# Designing a nanobody against a Myxococcus pilus formation protein

The target is a pilus formation protein N-terminal domain-containing protein from Myxococcus.

Target sequence: MRNTLKKLTLVALTVVGTTALAEERIELKVGDKHVITVKDLTRVALGNRETADVKTLGGGKLEITGLEAGTTRLLTWTRGGQQGDYAVVVTDSEQAAAK

Starting nanobody, numbered sequentially: QVQLQESGGGLVQAGGSLRLSCAVSGISVSLAEVYWYRQAPGKQRELVAIIGDKDWTFYADSAKGRFTISRDNTKNTVYLQMDNLKPEDTAVYYCNAFYAARDYWGQGTQVTVSS

In silico complex, binder last:
């Protein structure tokens, strides 16, 4: 596991193109909203719709809302063929230390 | 340790079908988002299908209507049924599990569709 993580990190650092960009991370709390702008956005996909919700606001703006503590992946596509890949991490700060 | 193993690829004539399998160990597929990607030589890796929580599914336009993603939690395995295959479906197909904000990848399985 340790060696695999190091290899994955090195691959991400050595590839600056559209296929191996470093993972972007969106952190928010339950109930919070976060807006990103993706020029010429055409499609979005969210892997776990109980963790977060996504809504287009026009003008390439995406509003991500935290629904439950957890993680999910947000994928975006543009008219020019660029792909976005975001790790969405939702926390419940009032309940995070319950365990 | 989390491991993903794809199988079911091979050579098939256009119009044919294949079923790919992604056997997962180390985590439960019921707790992960599972993706099929593909990459042809000289091309960017592209998403094919997603199976998420409560068996929510999503398909790329190139796959919609021809491919079906499914999950068998008792076998901890995700499938990609590919019907009406075309030469442009030729690629290495990878499964990917996203769990706890981390990616886990299989080694890939080659699919070759002859005209």
């Amino acid at each position: 596991m340790r060696n695999t993580l190091k290899k994955l990190t090195l691959v991400a650092l050595t590839v600056v193109g559209t296929t191996a960009l470093a993972e972007e991370r969106i952190e928010l709390k339950v109930g919070d909203k976060h807006v990103i702008t993706v020029k010429d956005l055409t499609r979005v996909a969210l892997g776990n719709r109980e963790t977060a919700d996504v809504k287009t606001l026009g003008g390439g703006k995406l509003e991500i809302t935290g629904l439950e503590a957890g993680t999910t992946r947000l994928l975006t596509w543009t008219r020019g063929g660029q792909q976005g890949d975001y790790a969405v991490v939702v926390t419940d700060s009032e309940q995070a230390a319950a365990k | 340790q989390v491991q993903l193993q794809e199988s079911g690829g091979g050579l098939v004539q256009a119009g044919g079908s294949l079923r790919l399998s992604c056997a997962v160990s180390g985590i439960s597929v019921s707790l992960a988002e599972v993706y099929w990607y593909r990459q042809a030589p000289g091309k960017q890796r592209e998403l094919v299908a997603i199976i998420g929580d409560k068996d929510w599914t999503f398909y790329a336009d190139s796959a919609k209507g021809r491919f079906t993603i499914s999950r068998d939690n008792t076998k901890n395995t995700v499938y990609l049924q590919m019907d009406n295959l075309k030469p442009e479906d030729t690629a290495v197909y990878y499964c990917n599990a996203f769990y706890a904000a981390r990616d886990y990848w299989g080694q890939g399985t080659q699919v070759t569709v002859s005209s």

Every structure and outcome here is computed, and none has been confirmed by experiment.

## Aromatic residues of the binding loops

What verdict would you give the binder substitutions Tyr35→Leu and Trp56→Met? Prediction: unfavourable; binding goes down. In the starting design, our first incumbent, Tyr35 in CDR1 lies against target Arg73 and Leu75, and Trp56 in CDR2 against target Arg49. Aromatic rings suit arginine's flat, charged tip, so losing them may hurt, but the variant cannot be placed reliably enough to tell.

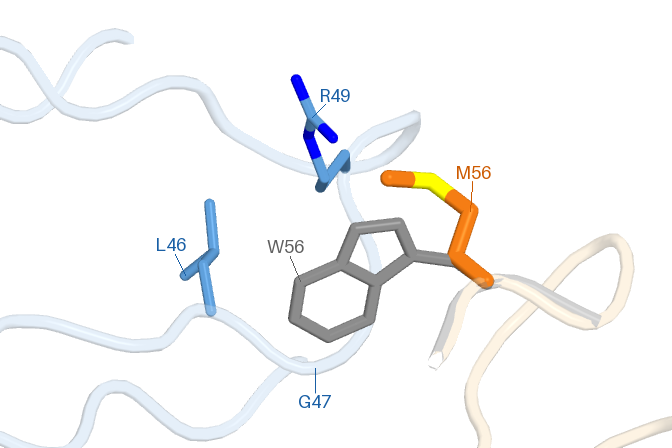
Trp56→Met on the earlier pose near target Leu46, Gly47 and Arg49, with the old side chain gray, the new orange and target residues blue. Throughout, dashed lines are the polar contacts of just the one model drawn; only those that persist from model to model count as bonds in the text.

Do Gly52→Phe and Phe98→Ile leave binding unchanged? Prediction: no, it falls sharply. Gly52 in CDR2 grazes target Gly47, while Phe98 in CDR3 rests on target Thr71, Thr72, Arg73 and Ala87. No dependable pose emerges. Crowding at 52 and lost ring contact at 98 are both plausible causes.

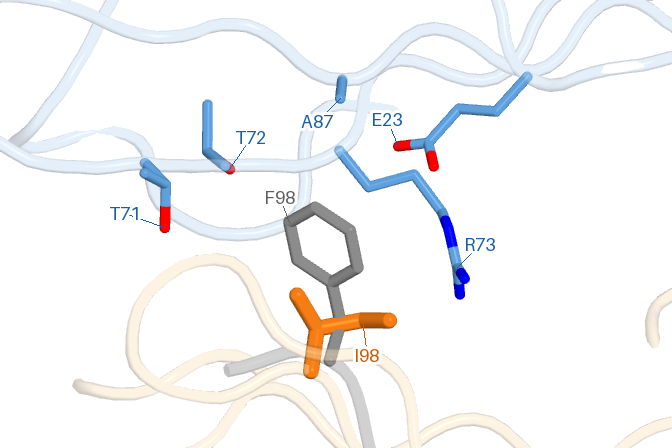
Phe98→Ile on the earlier pose, near target Thr71, Thr72, Arg73 and Ala87.

## CDR2, CDR3 and the target's N-terminal stretch

Do Asp53→Ser and Asp103→Ile weaken binding? Prediction: no, they strengthen it, and this becomes the incumbent. Asp53 in CDR2 sat near target Glu50, a like charge; serine hydrogen-bonds to target Asn48 and, backbone to backbone, to Gly47. Asp103 in CDR3 formed a salt bridge with target Arg73 but lay near Glu23. Isoleucine nestles against target Leu21, Ala22 and Arg73, with a backbone bond to Ala20. Less repulsion and new contacts probably outweigh the lost bridge.

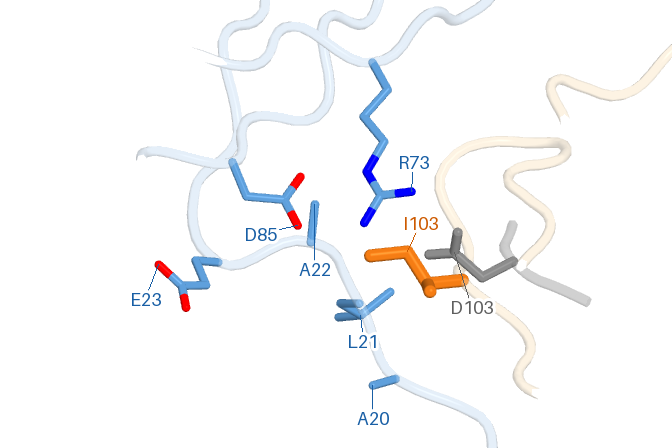
Asp103→Ile among target Ala20, Leu21, Ala22, Glu23 and Arg73.

How would you judge Gly52→Leu with Ile103→Met? Prediction: strongly unfavourable; binding plunges. The complex is too uncertain to read. Methionine keeps position 103 hydrophobic, so suspicion falls on again adding bulk beside target Gly47, though this step cannot separate the substitutions.

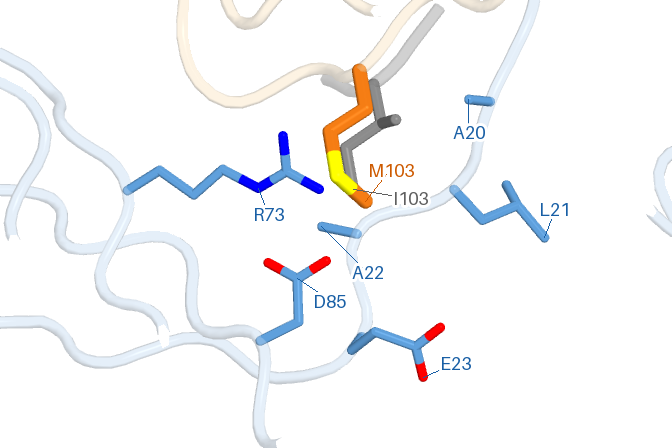
Ile103→Met beside target Ala20, Leu21, Ala22 and Arg73.

Is binding unchanged by Gly52→Leu with Phe98→Lys? Prediction: no, it drops steeply. Again there is no trustworthy pose. Besides enlarging position 52, this pair trades the ring against target Arg73 for a positive charge that could repel it.

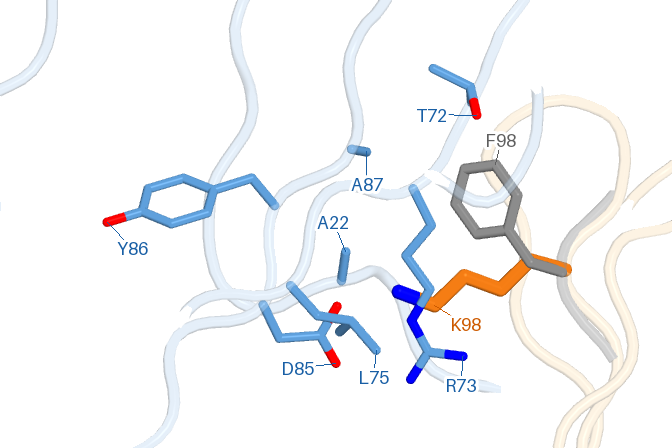
Phe98→Lys on the earlier pose, near target Thr72, Arg73, Asp85 and Ala87.

Do Ala32→Ile and Ile103→Asp weaken binding? Prediction: yes, they do. Position 32 in CDR1 makes no lasting target contact with either side chain. Asp103 regains its salt bridge to target Arg73 but gives up the contacts along Ala20 to Ala22, which suggests the bridge is the poorer bargain.

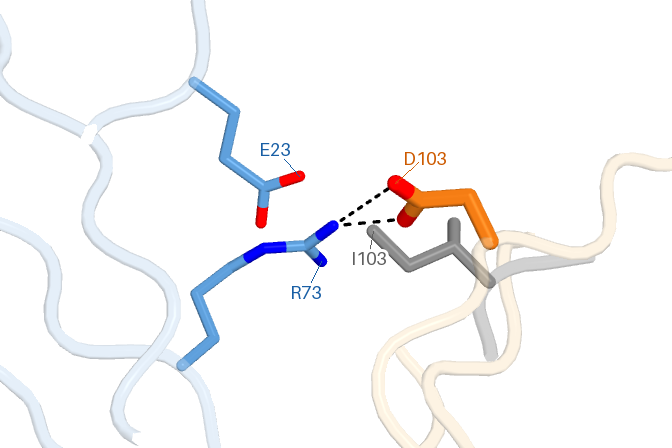
Ile103→Asp near target Glu23 and Arg73, with the old binder laid onto the new pose.

What is your verdict on Ser53→Ala with Ala100→Ser? Prediction: neutral; binding is about flat, and the incumbent stays. Ala53 touches target Asn48 without serine's hydrogen bonds, while position 100 in CDR3 only brushes target Thr71 either way. Avoiding a negative charge at 53 may matter more than those bonds.

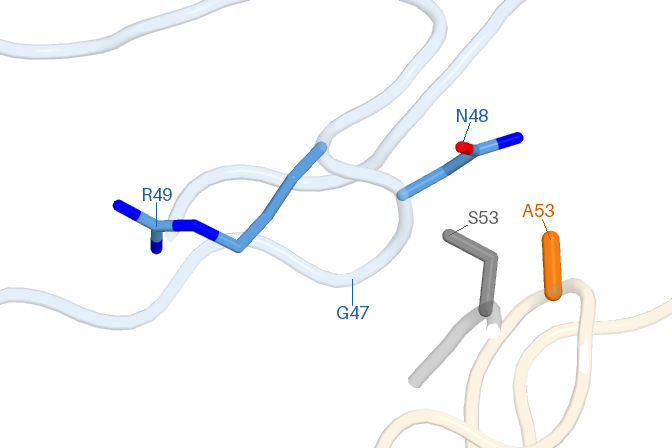
Ser53→Ala beside target Gly47, Asn48 and Arg49.

## Around target Arg43, Glu50 and Thr71

Do Lys54→Met and Phe58→Glu, both in CDR2, leave binding unchanged? Prediction: no, it goes down. Met54 loses lysine's salt bridge to target Glu50 and hardly reaches that residue. Glu58 gains a bridge to target Arg43 but lacks the ring's contact with Trp77. The new charge pair apparently fails to cover these losses.

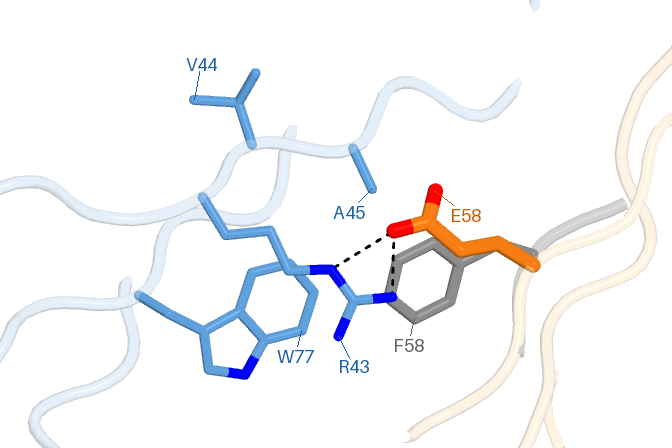
Phe58→Glu near target Arg43, Ala45 and Trp77.

Do Phe98→Leu and Arg102→His, both in CDR3, weaken binding? Prediction: yes, severely. Arg102 only skimmed target Thr19 to Leu21, whereas Phe98 sat firmly against the strand bearing target Arg73. The ring seems the likelier loss, although the variant's placement is unresolved.

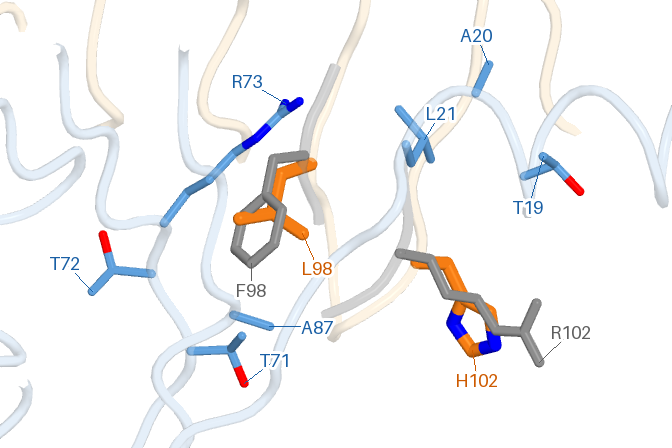
Phe98→Leu and Arg102→His near target Thr19 to Leu21, Thr71 to Arg73 and Ala87.

What verdict would you give Ile50→Tyr with Phe58→Asp? Prediction: favourable; binding goes up, and both enter the incumbent. Ile50 in CDR2 scarcely reached target Ala45 and Leu75. The longer tyrosine lies against target Ala45 and Leu46 and hydrogen-bonds to the latter's backbone. Asp58 trades contact with target Trp77 for a salt bridge to Arg43. Since Glu58 made that bridge in a losing pair, the gain may owe something to tyrosine or to keeping Lys54.

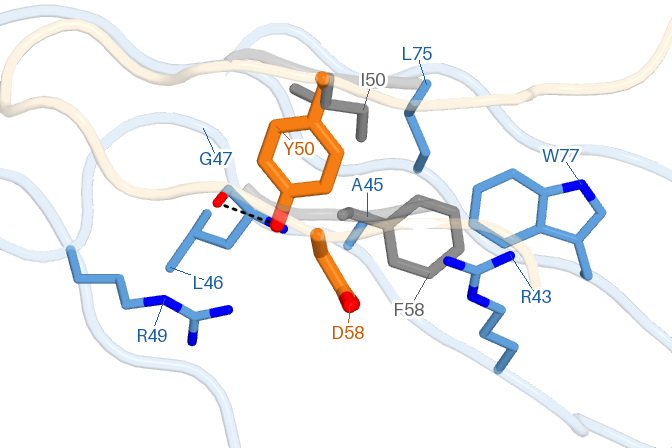
Ile50→Tyr and Phe58→Asp near target Arg43, Ala45, Leu46 and Trp77.

Does binding stay the same with Trp56→Arg and Ala101→Gly? Prediction: no, it declines. Arg56 still lies along target Arg49, now placing like charges together. Gly101 in CDR3 loses alanine's close fit and backbone hydrogen bond to target Thr71, and may loosen the loop. Either could be responsible.

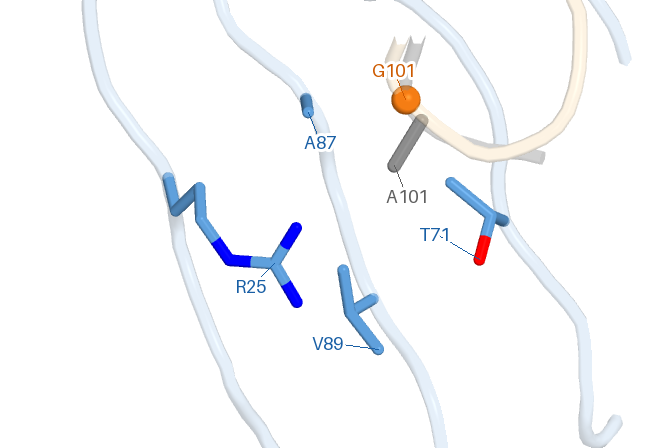
Ala101→Gly near target Arg25, Thr71, Ala87 and Val89.

## CDR3 and target Arg73

Do Asn96→Tyr and Ile103→Trp weaken binding? Prediction: yes, greatly. Asn96 in CDR3 hydrogen-bonded to target Arg73, which Ile103 also touched. Large rings at both positions may overcrowd that arginine, but no convincing pose is available to check.

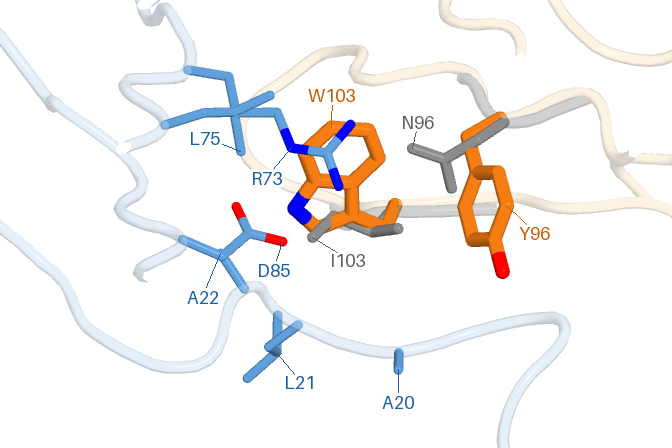
Asn96→Tyr and Ile103→Trp on the earlier pose, near target Ala22, Arg73 and Asp85.

How would you rate Tyr50→Ile with Ile103→Asp? Prediction: very unfavourable; binding falls a long way. Ile50 loses the hold on target Leu46 and only grazes Ala45. Asp103 bridges to target Arg73 but leaves Ala20 and Ala22 and sits near the like-charged Asp85. Binder Arg45 also loses its backbone bond to target Gln83. Asp58 remains, so its salt bridge appears unable to make up for all this.

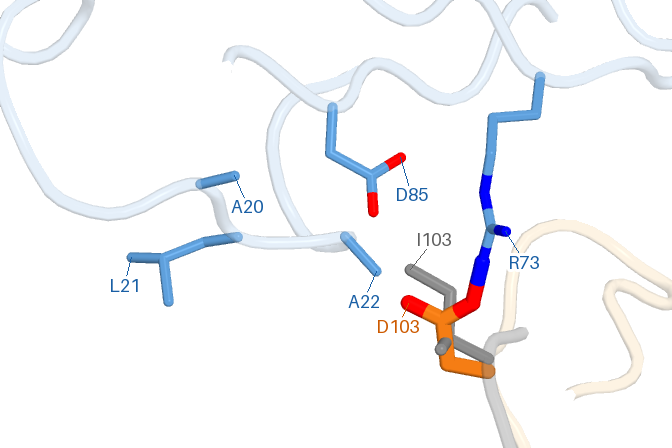
Ile103→Asp near target Ala20, Ala22, Arg73 and Asp85.

Do Phe98→Gln and Arg102→Leu leave binding unchanged? Prediction: no, it is much weaker. Arg102 now contacts target Leu21 in the incumbent, and the variant finds no secure pose. Branched, charged and polar replacements of Phe98 have all accompanied large drops, implicating the ring, though it was never changed alone.

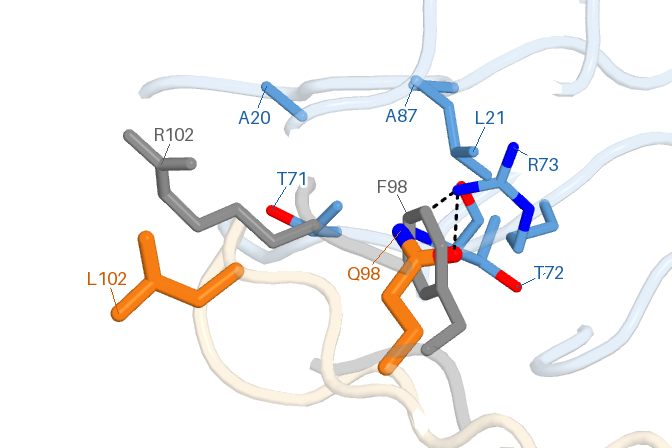
Phe98→Gln and Arg102→Leu near target Leu21, Thr71, Arg73 and Ala87.

## The target's Gly47 to Glu50 loop and Arg73

Do Ser30→Asp and Trp56→Arg weaken binding? Prediction: no, they improve it, and both are carried forward. Position 30 in CDR1 has no stable target contact before or after. Arg56 stays against target Arg49 and this time forms a salt bridge with Glu50. Binder Ser53 gains a bond to target Arg49's backbone, while Tyr50 lets go of target Leu46. Arginine's earlier loss may therefore reflect Gly101 or the absence of this bridge; an indirect contribution from Asp30 remains possible.

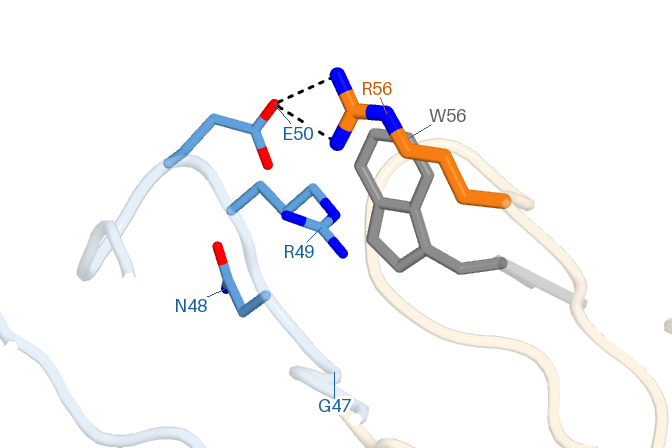
Trp56→Arg beside target Gly47, Asn48, Arg49 and Glu50.

What verdict fits Ser53→Asp with Arg56→Trp? Prediction: unfavourable; binding decreases. Asp53 loses serine's hydrogen bonds to target Gly47, Arg49 and Glu50 and brings a like charge near Glu50. Trp56 keeps the Arg49 contact but cannot form the salt bridge. Binder Tyr50 regains target Leu46, seemingly too little compensation.

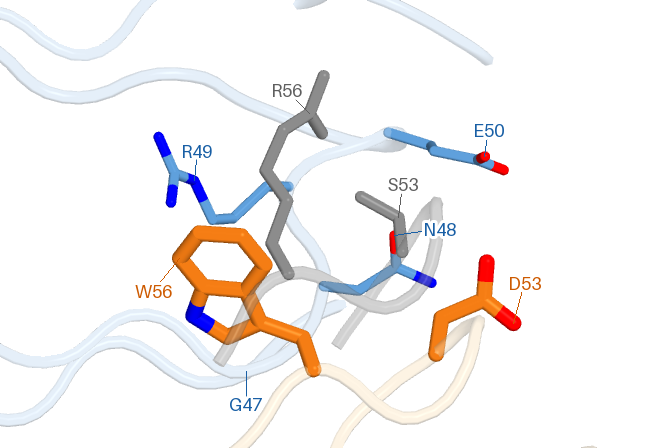
Ser53→Asp and Arg56→Trp beside target Gly47 to Glu50.

Is binding unchanged after Tyr35→Gln and Ile103→Thr? Prediction: no, it drops heavily. Gln35 hydrogen-bonds to target Arg73 but loses Leu75. Thr103 leaves target Arg73 for contact with Ala22 and hydrogen bonds to Ala20. Binder Glu33 loses its bond to target Asn48, and framework Gln44 and Arg45 detach from target Gln83. New polar bonds seem a poor substitute for hydrophobic contact here.

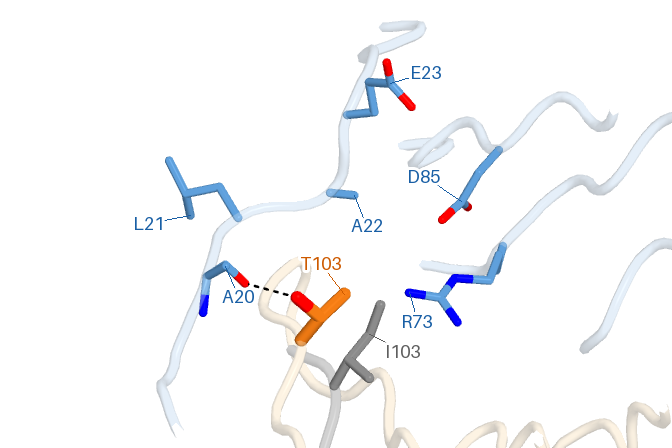
Ile103→Thr near target Ala20, Ala22, Arg73 and Asp85.

## What this target wants

The best design overall carries Ser30→Asp, Ile50→Tyr, Asp53→Ser, Trp56→Arg, Phe58→Asp and Asp103→Ile. Its modelled interface is confident, and it is predicted to bind far better than the start.

Final sequence: QVQLQESGGGLVQAGGSLRLSCAVSGISVDLAEVYWYRQAPGKQRELVAYIGSKDRTDYADSAKGRFTISRDNTKNTVYLQMDNLKPEDTAVYYCNAFYAARIYWGQGTQVTVSS

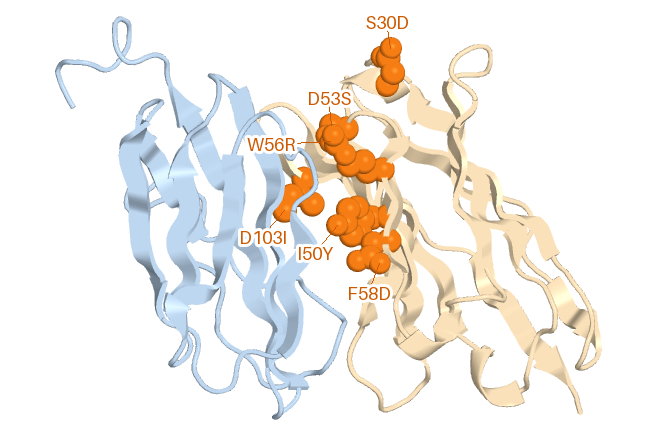
The final complex, with the target pale blue, the binder pale orange and side chains that differ from the start as orange spheres.

Substitutions came in pairs, so individual preferences are inferences. Around target Arg73, the predictions favour aromatic Tyr35 and Phe98, hydrophobic Ile103 and hydrogen-bonding Asn96, with Ala101 against target Thr71. Binder Glu33, never varied, hydrogen-bonds to target Asn48, Thr72 and Arg73.

Near target Glu50, they favour a small, uncharged residue at 53, with positive Lys54 and Arg56. Tyr50 covers target Ala45, Asp58 pairs with target Arg43, and framework Gln44 and Arg45 meet target Gln83.

The predictions argue against bulk at Gly52, removing the ring at 35 or 98, aspartate at 53 or 103, and large rings at 96 and 103 together. Above all, they favour surrounding target Arg73 with well-fitted rings and hydrophobic side chains, even at the cost of a salt bridge.